Student: Which surface of the target, an NADP-dependent oxidoreductase domain-containing protein, does this minibinder cover?

Target sequence: AVEDSLRRLQTDVIDLYQAHRDDQDTPLVDTLKAFDSLIKEGKVRAIGASNYNAKRLQEALDISKTEGLARYETLQPEYNLYDRQEYESGLEQVAVKNGLGVINYYSLASGFLSGKYKKPEDASKSKRGQGIVEKYLNERGKRIVEALEDVAASHDASATQVALAWQIARPSITAPIVSATSLEQINELVKATELELSKQEIEELASASKA

Starting binder: QDDLDARVVLAPPRPPSPDDEDSDWYWRFRALVEVENPSGDEIDVYFAKAVSPDDPDDSRYEAFAPDADGEVVRLFGSDDEDEAFEYLAEFIEQ

This is the structural model for those sequences.
């Protein structure tokens, strides 16, 4: 989704602009020229990329440099302990090399990483629970949740907080985006930034998530 | 309240800005909470924990929001975590 919220928000913490989904039928140079015009007209301060693979992202950054156009300043990839591969296999390297801010979404794998889906019957716990169970409730997903819960117990914290702290600890990650449906969830999420994981705990979680 | 539609962007601590004389309230964490309340109004609040540069146990919670003109104004602050989260909840539920 594209948000025009950057103009209504003044914070030294977060300035967000989300590019539309990559349109393979429109040349990248035309997309970047349109965004550059918005910046020159003062309608946005910065632009960000989502739904790009590493090759397209690097190509867009190269075009901006060659054509003297505004470039993407942020990337919004899917990233969490289960959904690691697309970000880690190429996007991360492009983002780090070019100094992009990374604001990842689906940080809790649609809620699976909270540990509330442990058996097939748990699909009934939410409207989207069937899809969550089908995608994530397998040997790998169970192993990840077990590791999250073990680390959480040693910190008197929740699996949710550990899953977020793991992402926050990764140097390439600027700020996870997380959905919440209650005030209690908002409080839980905000407190996750104070949880400090040891190097060993980070490695144990990463090892548990290996395919 | 369990029917919120909220998005939380979790920004970890940043070093103080050279130009920011009130830098200690931005040293620990910053969260942008974007939520649609039951009336359908979109509420944005920046909630932050500031820590004294001289004493990491000396901390304060601060909250900010845009006013009707888009200027960022301070909403509340507290040294007490439970009180700060209560104020945050009250602001969100308005």
């Amino acid at each position: 989704a594209v948000e025009d919220s950057l103009r209504r928000l003044q914070t030294d913490v977060i300035d967000l602009y989300q590019a539309h989904r990559d349109d393979q039928d429109t040349p990248l140079v035309d997309t970047l020229k349109a965004f550059d015009s918005l910046i020159k007209e003062g309608k946005v301060r910065a632009i960000g990329a989502s739904n790009y693979n590493a090759k397209r992202l690097q190509e867009a950054l190269d075009i901006s440099k060659t054509e003297g156009l505004a470039r993407y300043e942020t990337l919004q990839p899917e990233y969490n302990l289960y959904d690691r591969q697309e970000y880690e296999s190429g996007l991360e390297q492009v983002a780090v090399k070019n100094g992009l801010g990374v604001i990842n979404y689906y940080s809790l794998a649609s809620g699976f990483l909270s540990g509330k889906y442990k058996k097939p019957e748990d699909a009934s716990k939410s409207k989207r629970g069937q899809g969550i169970v089908e995608k994530y409730l397998n040997e790998r997903g169970k192993r990840i949740v077990e590791a999250l819960e073990d680390v959480a117990a040693s910190h008197d914290a929740s699996a949710t907080q550990v899953a977020l702290a793991w992402q926050i600890a990764r140097p390439s990650i600027t700020a996870p985006i997380v959905s919440a449906t209650s005030l209690e969830q908002i409080n839980e999420l905000v407190k996750a930034t104070e949880l400090e994981l040891s190097k060993q705990e980070i490695e144990e979680l990463a090892s548990a998530s290996k395919a | 309240q369990d029917d919120l539609d909220a998005r939380v962007v979790l920004a970890p601590p940043r070093p103080p800005s050279p130009d920011d004389e009130d830098s200690d309230w931005y040293w620990r964490f910053r969260a942008l909470v974007e939520v649609e309340n039951p009336s359908g109004d979109e509420i944005d609040v920046y909630f932050a924990k500031a820590v004294s540069p001289d004493d990491p146990d000396d901390s304060r919670y601060e909250a900010f929001a845009p006013d009707a003109d888009g200027e960022v104004v301070r909403l509340f602050g507290s040294d007490d975590e439970d009180e700060a989260f209560e104020y945050l909840a009250e602001f969100i539920e308005q």

Tutor: The binder's first strand pairs with the target's strand from Ala175 to Ala180, while its sheet and helix cover the target's helical stretch from Leu183 to Glu194. All structures and outcomes here are computed predictions, not laboratory measurements.

Student: The first round is Pro13→Arg, at a binder loop position with no lasting target contact. What happens?

Tutor: Predicted affinity increases, and this becomes the reference, the design to build on. Arg13 forms a salt bridge with the target's Glu196, so a long, positive side chain probably helps by reaching that acid.

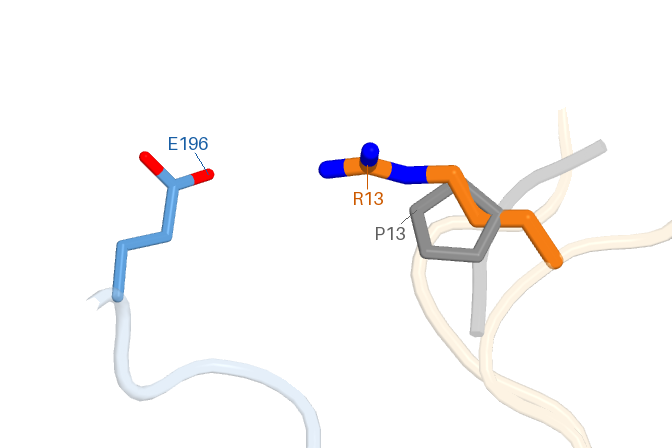
Pro13→Arg near the target's Glu196, with the old side chain gray, the new one orange and target residues blue. Each close-up shows one of several predicted models, with close polar atoms joined by dashes; the description keeps to bonds found in a majority of the models.

Student: Next is Leu4→Ala. This loop leucine lies against the target's Thr181, Ser182 and Leu183, and hydrogen-bonds to Thr181 through its backbone.

Tutor: The design ranks far worse, with no reliable placement on the target. Alanine could make the same backbone bond, so the missing hydrophobic bulk is the likely cause.

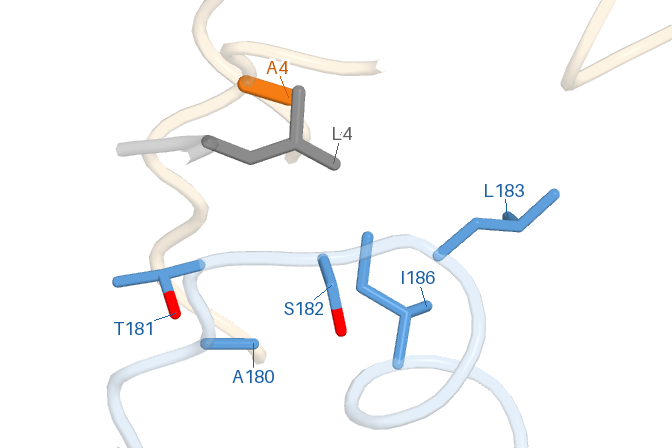
Leu4→Ala beside the target's Thr181, Ser182 and Leu183.

Student: And Pro12→Glu, in the first strand, where proline rests against the target's Ile168 and Thr193?

Tutor: The modelled interface deteriorates. Glu12 only grazes the target's Ile168, Ile173 and Thr174. A flexible, charged side chain probably suits this partly hydrophobic spot less than a compact ring.

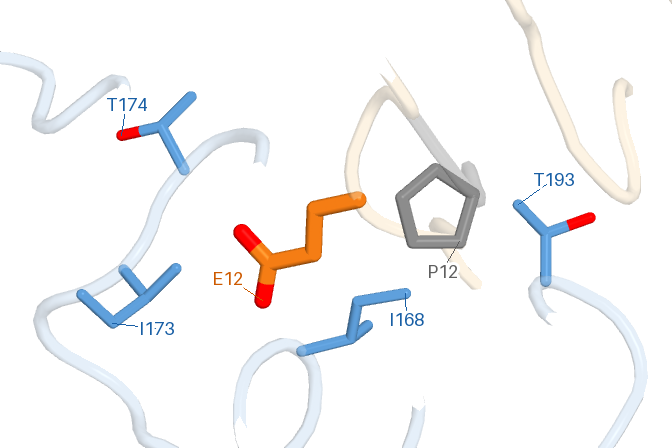
Pro12→Glu with the target's Ile168, Ile173, Thr174 and Thr193.

Student: What about Ala6→Leu/Arg28→Ile? Ala6, in the first strand, touches the target's Ala180 and Ile186. Arg28, in the second, forms salt bridges with the target's Glu194 and Glu196.

Tutor: Predicted affinity is about unchanged, and the reference stays. Leu6 adds contact with the target's Ser182, while Ile28 touches the target's Glu194 without salt bridges. Gains and losses may cancel, or both mutations may matter little.

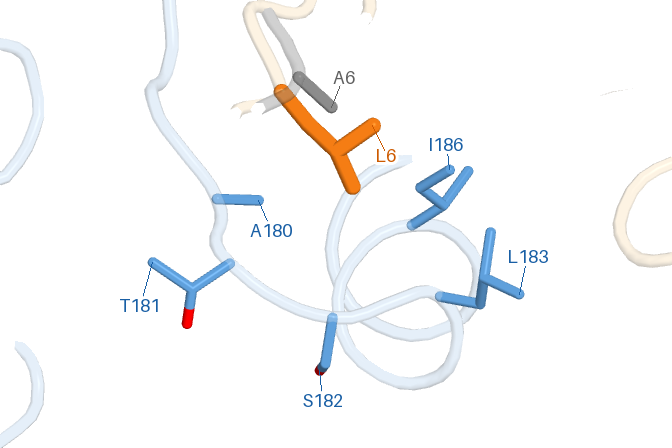
Ala6→Leu near the target's Ala180, Ser182 and Ile186.

Student: Then Arg28→Tyr alone, replacing that same partner of the target's Glu194 and Glu196?

Tutor: This ranks worse. Tyr28 has no lasting target contact, and the binder shifts. Lost charge may contribute, but isoleucine was tolerated alongside Leu6, so the ring's poor fit could matter too.

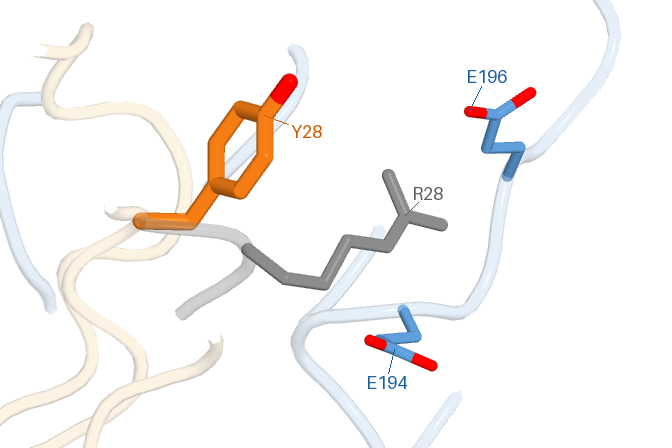
Arg28→Tyr beside the target's Glu194 and Glu196.

Student: How does Leu10→Val/Arg28→Tyr fare? Besides that arginine, it changes a first-strand leucine that contacts the target's Leu189 and Thr193 and bonds to the backbone of its Pro176.

Tutor: Predicted affinity decreases sharply. Val10 keeps the backbone bond and the target's Leu189 but loses Thr193, Tyr28 again finds no partner, and the binder's Phe29 leaves its patch. Tyr28 alone cost less, suggesting that valine is too short here.

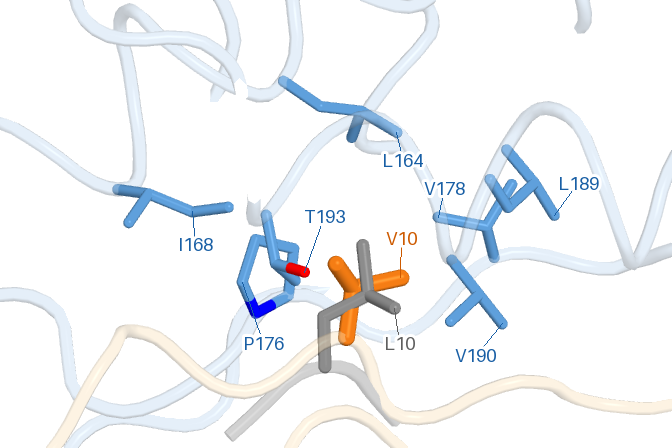
Leu10→Val among the target's Pro176, Leu189 and Thr193.

Student: Now Phe29→Ile, in the second strand. The ring covers the target's Val190, Thr193 and Glu194.

Tutor: The modelled interface deteriorates greatly. The binder shifts, and Ile29 meets the target's Leu9 instead. Isoleucine is hydrophobic too, so the ring's broad, flat shape is probably what suits that helix.

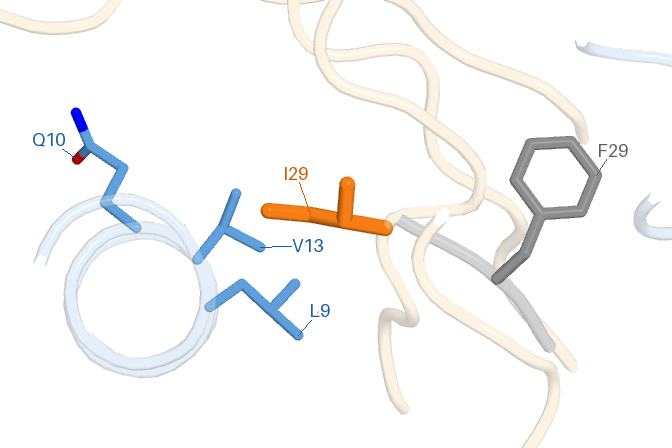
Phe29→Ile near the target's Leu9, Gln10 and Val13, with the old binder laid onto the new pose.

Student: What does Leu10→Glu do to the position that meets the target's Leu189 and Thr193?

Tutor: It ranks far worse, and no dependable pose emerges. Burying a carboxylate against nonpolar side chains is likely costly. Together with the valine result, this suggests the position needs both reach and hydrophobicity.

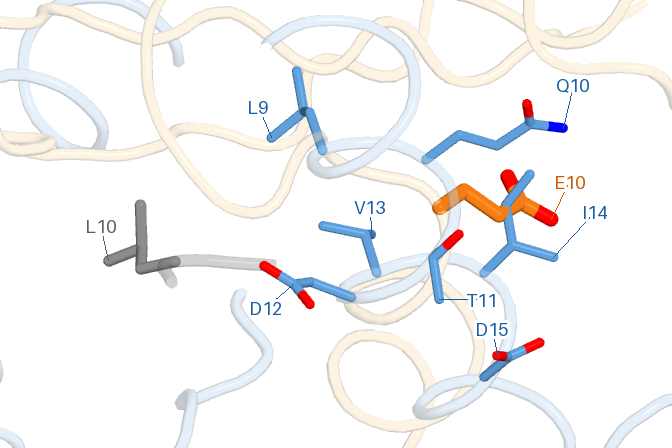
Leu10→Glu laid onto the earlier design's pose, with the target's residues Leu9 to Asp15.

Student: Next comes Pro66→Val/Glu81→Trp. Pro66, in the fourth strand, has no lasting target contact. Glu81, in the binder's helix, forms a salt bridge with the target's Lys191.

Tutor: Predicted affinity increases, and both mutations enter the reference. Trp81 lies against the target's Val190 and Lys191 and hydrogen-bonds to its Asn187, while Val66 just brushes the target's Gln10. The indole offers broad packing and a polar NH, a plausible explanation, but the pose also shifts and neither mutation is tested alone.

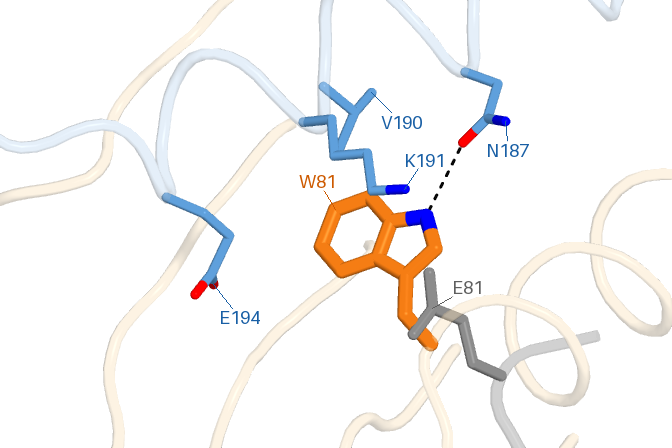
Glu81→Trp with the target's Asn187, Val190, Lys191 and Glu194.

Student: And Leu4→Val/Val9→Leu? Leu4 sits against the target's Thr181 to Leu183, while Val9, in the first strand, skims the target's Val13 and Ala175 to Ile177.

Tutor: The design ranks far worse and adopts a different pose. Val4 has no lasting target contact, and Leu9 only grazes the target's Ile14 and Leu16. Shortening Leu4 again looks costly, as with alanine, though the other mutation may share the blame.

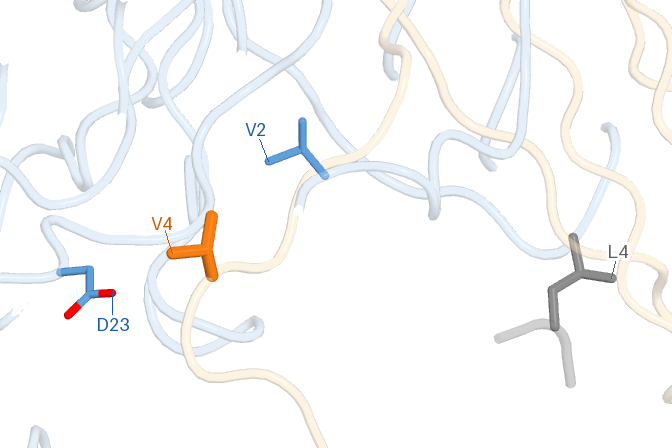
Leu4→Val with the target's Val2 and Asp23, the old binder laid onto the new pose.

Student: What of Val33→Leu/Phe64→Ile? Val33, in the second strand, touches the target's Ile186, and Phe64, in the fourth, touches the target's Leu6.

Tutor: There is a large decrease in predicted affinity. The binder sits differently, with Leu33 against the target's Val178 and Ile64 against its Leu9 and Val13. Both positions stay hydrophobic, so shape probably matters, but their effects cannot be separated.

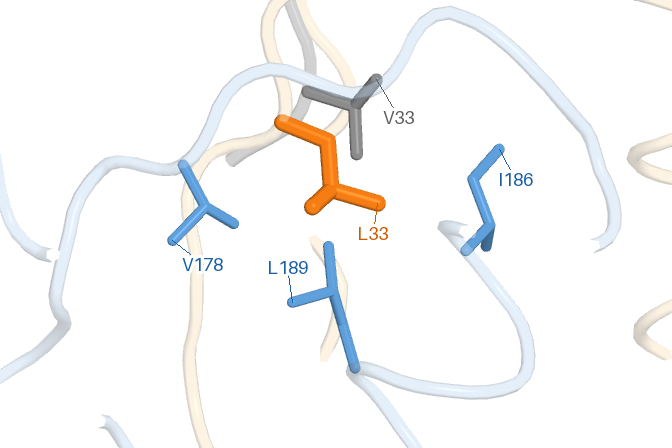
Val33→Leu with the target's Val178, Ile186 and Leu189, the old binder laid onto the new pose.

Student: Then Glu93→Arg, near the end of the binder's helix, where glutamate leans on the target's Leu183?

Tutor: The modelled interface improves, making this the reference. Arg93 touches the same leucine, and the binder's Leu10 gains contact with the target's Val190. No new salt bridge appears, so the contacts do not clearly explain the gain.

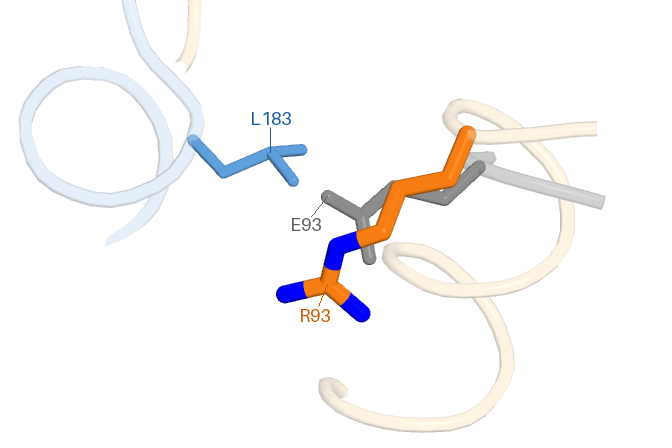
Glu93→Arg beside the target's Leu183.

Student: How about Asp5→Asn, at a first-strand position that just brushes the target's Ala180?

Tutor: It ranks about the same and is not kept. Asn5 makes the same faint contact, suggesting that charge matters little here.

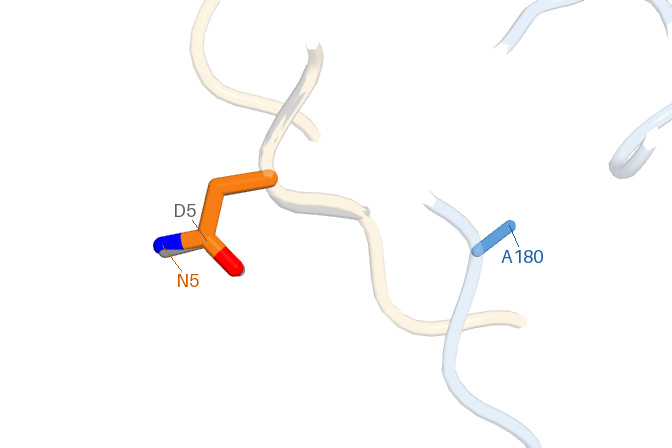
Asp5→Asn near the target's Ala180.

Student: And Pro15→Trp, in a binder loop, where proline has no lasting target contact?

Tutor: Predicted affinity holds roughly level, so the reference stands. The pose shifts, and Trp15 reaches the target's Glu73, Thr74, Leu100, Gly101 and Thr174. The binder's Leu10 meanwhile loses the target's Ile168, but it does so with Asn5 too, so why the added surface brings no gain is unclear.

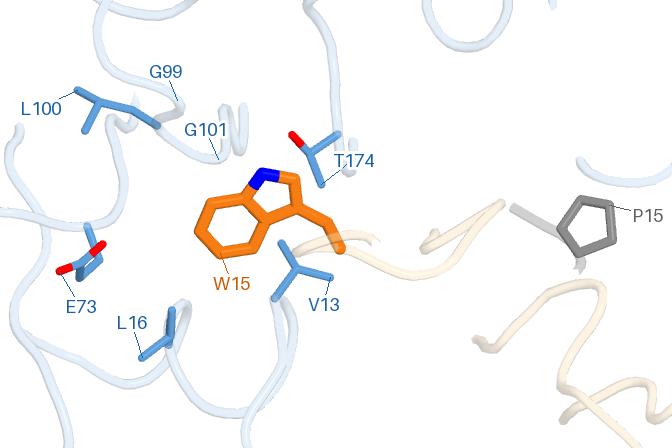
Pro15→Trp near the target's Glu73, Leu100, Gly101 and Thr174, with the old binder laid onto the new pose.

Student: What happens with Lys49→Arg, in the third strand? Lysine both lies against the target's Glu194 and forms a salt bridge with it.

Tutor: This ranks worse. Arg49 keeps the salt bridge but loses the packing, and the binder's Leu10 loses the target's Val190. Lysine's slimmer tip probably fits better, although the charge is the same.

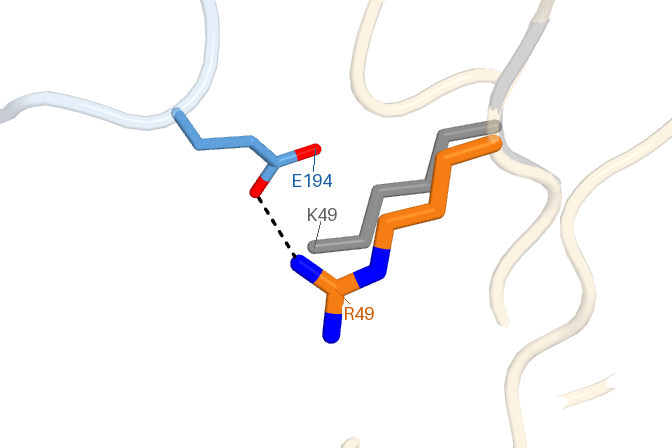
Lys49→Arg beside the target's Glu194.

Student: Which design comes out best overall?

Tutor: The one carrying Pro13→Arg/Pro66→Val/Glu81→Trp/Glu93→Arg. It ranks far better than the start, and its interface is predicted with confidence, though Arg13's early salt bridge is not among its final contacts.

Final binder: QDDLDARVVLAPRRPPSPDDEDSDWYWRFRALVEVENPSGDEIDVYFAKAVSPDDPDDSRYEAFAVDADGEVVRLFGSDDWDEAFEYLAEFIRQ

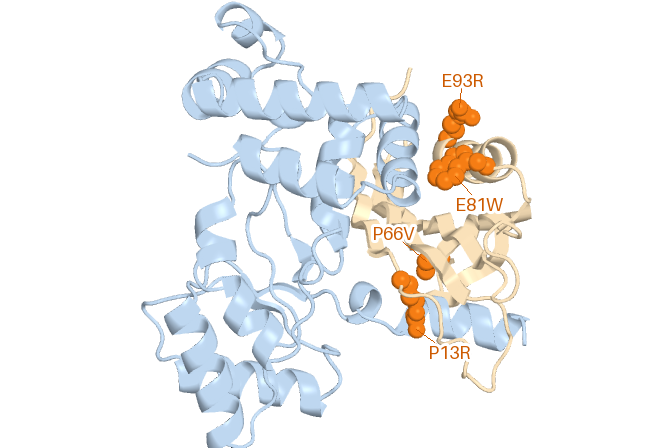
The final complex, with the target pale blue, the binder pale orange and side chains that differ from the start as orange spheres.

Student: So what does this target want from a binder?

Tutor: The predictions favor backbone pairing with the target's Pro176, Val178, Ala180 and Thr181, backed by well-fitted hydrophobic side chains. On the binder, that means leucine at 4 against the target's Thr181 to Leu183, leucine at 10 against its Leu189 and Thr193, an aromatic ring at 29 over its Val190, and compact proline at 12. Trp81, as paired with Val66, is favored over the same target helix, and Val33 and Phe64 are safest kept.

Around the edge, they favor lysine at binder position 49 beside the target's Glu194, and arginine at 13 and 93. They argue against shortening the key leucines, placing acids at 10 or 12, putting tyrosine at 28, and assuming that a similar side chain will fit equally well.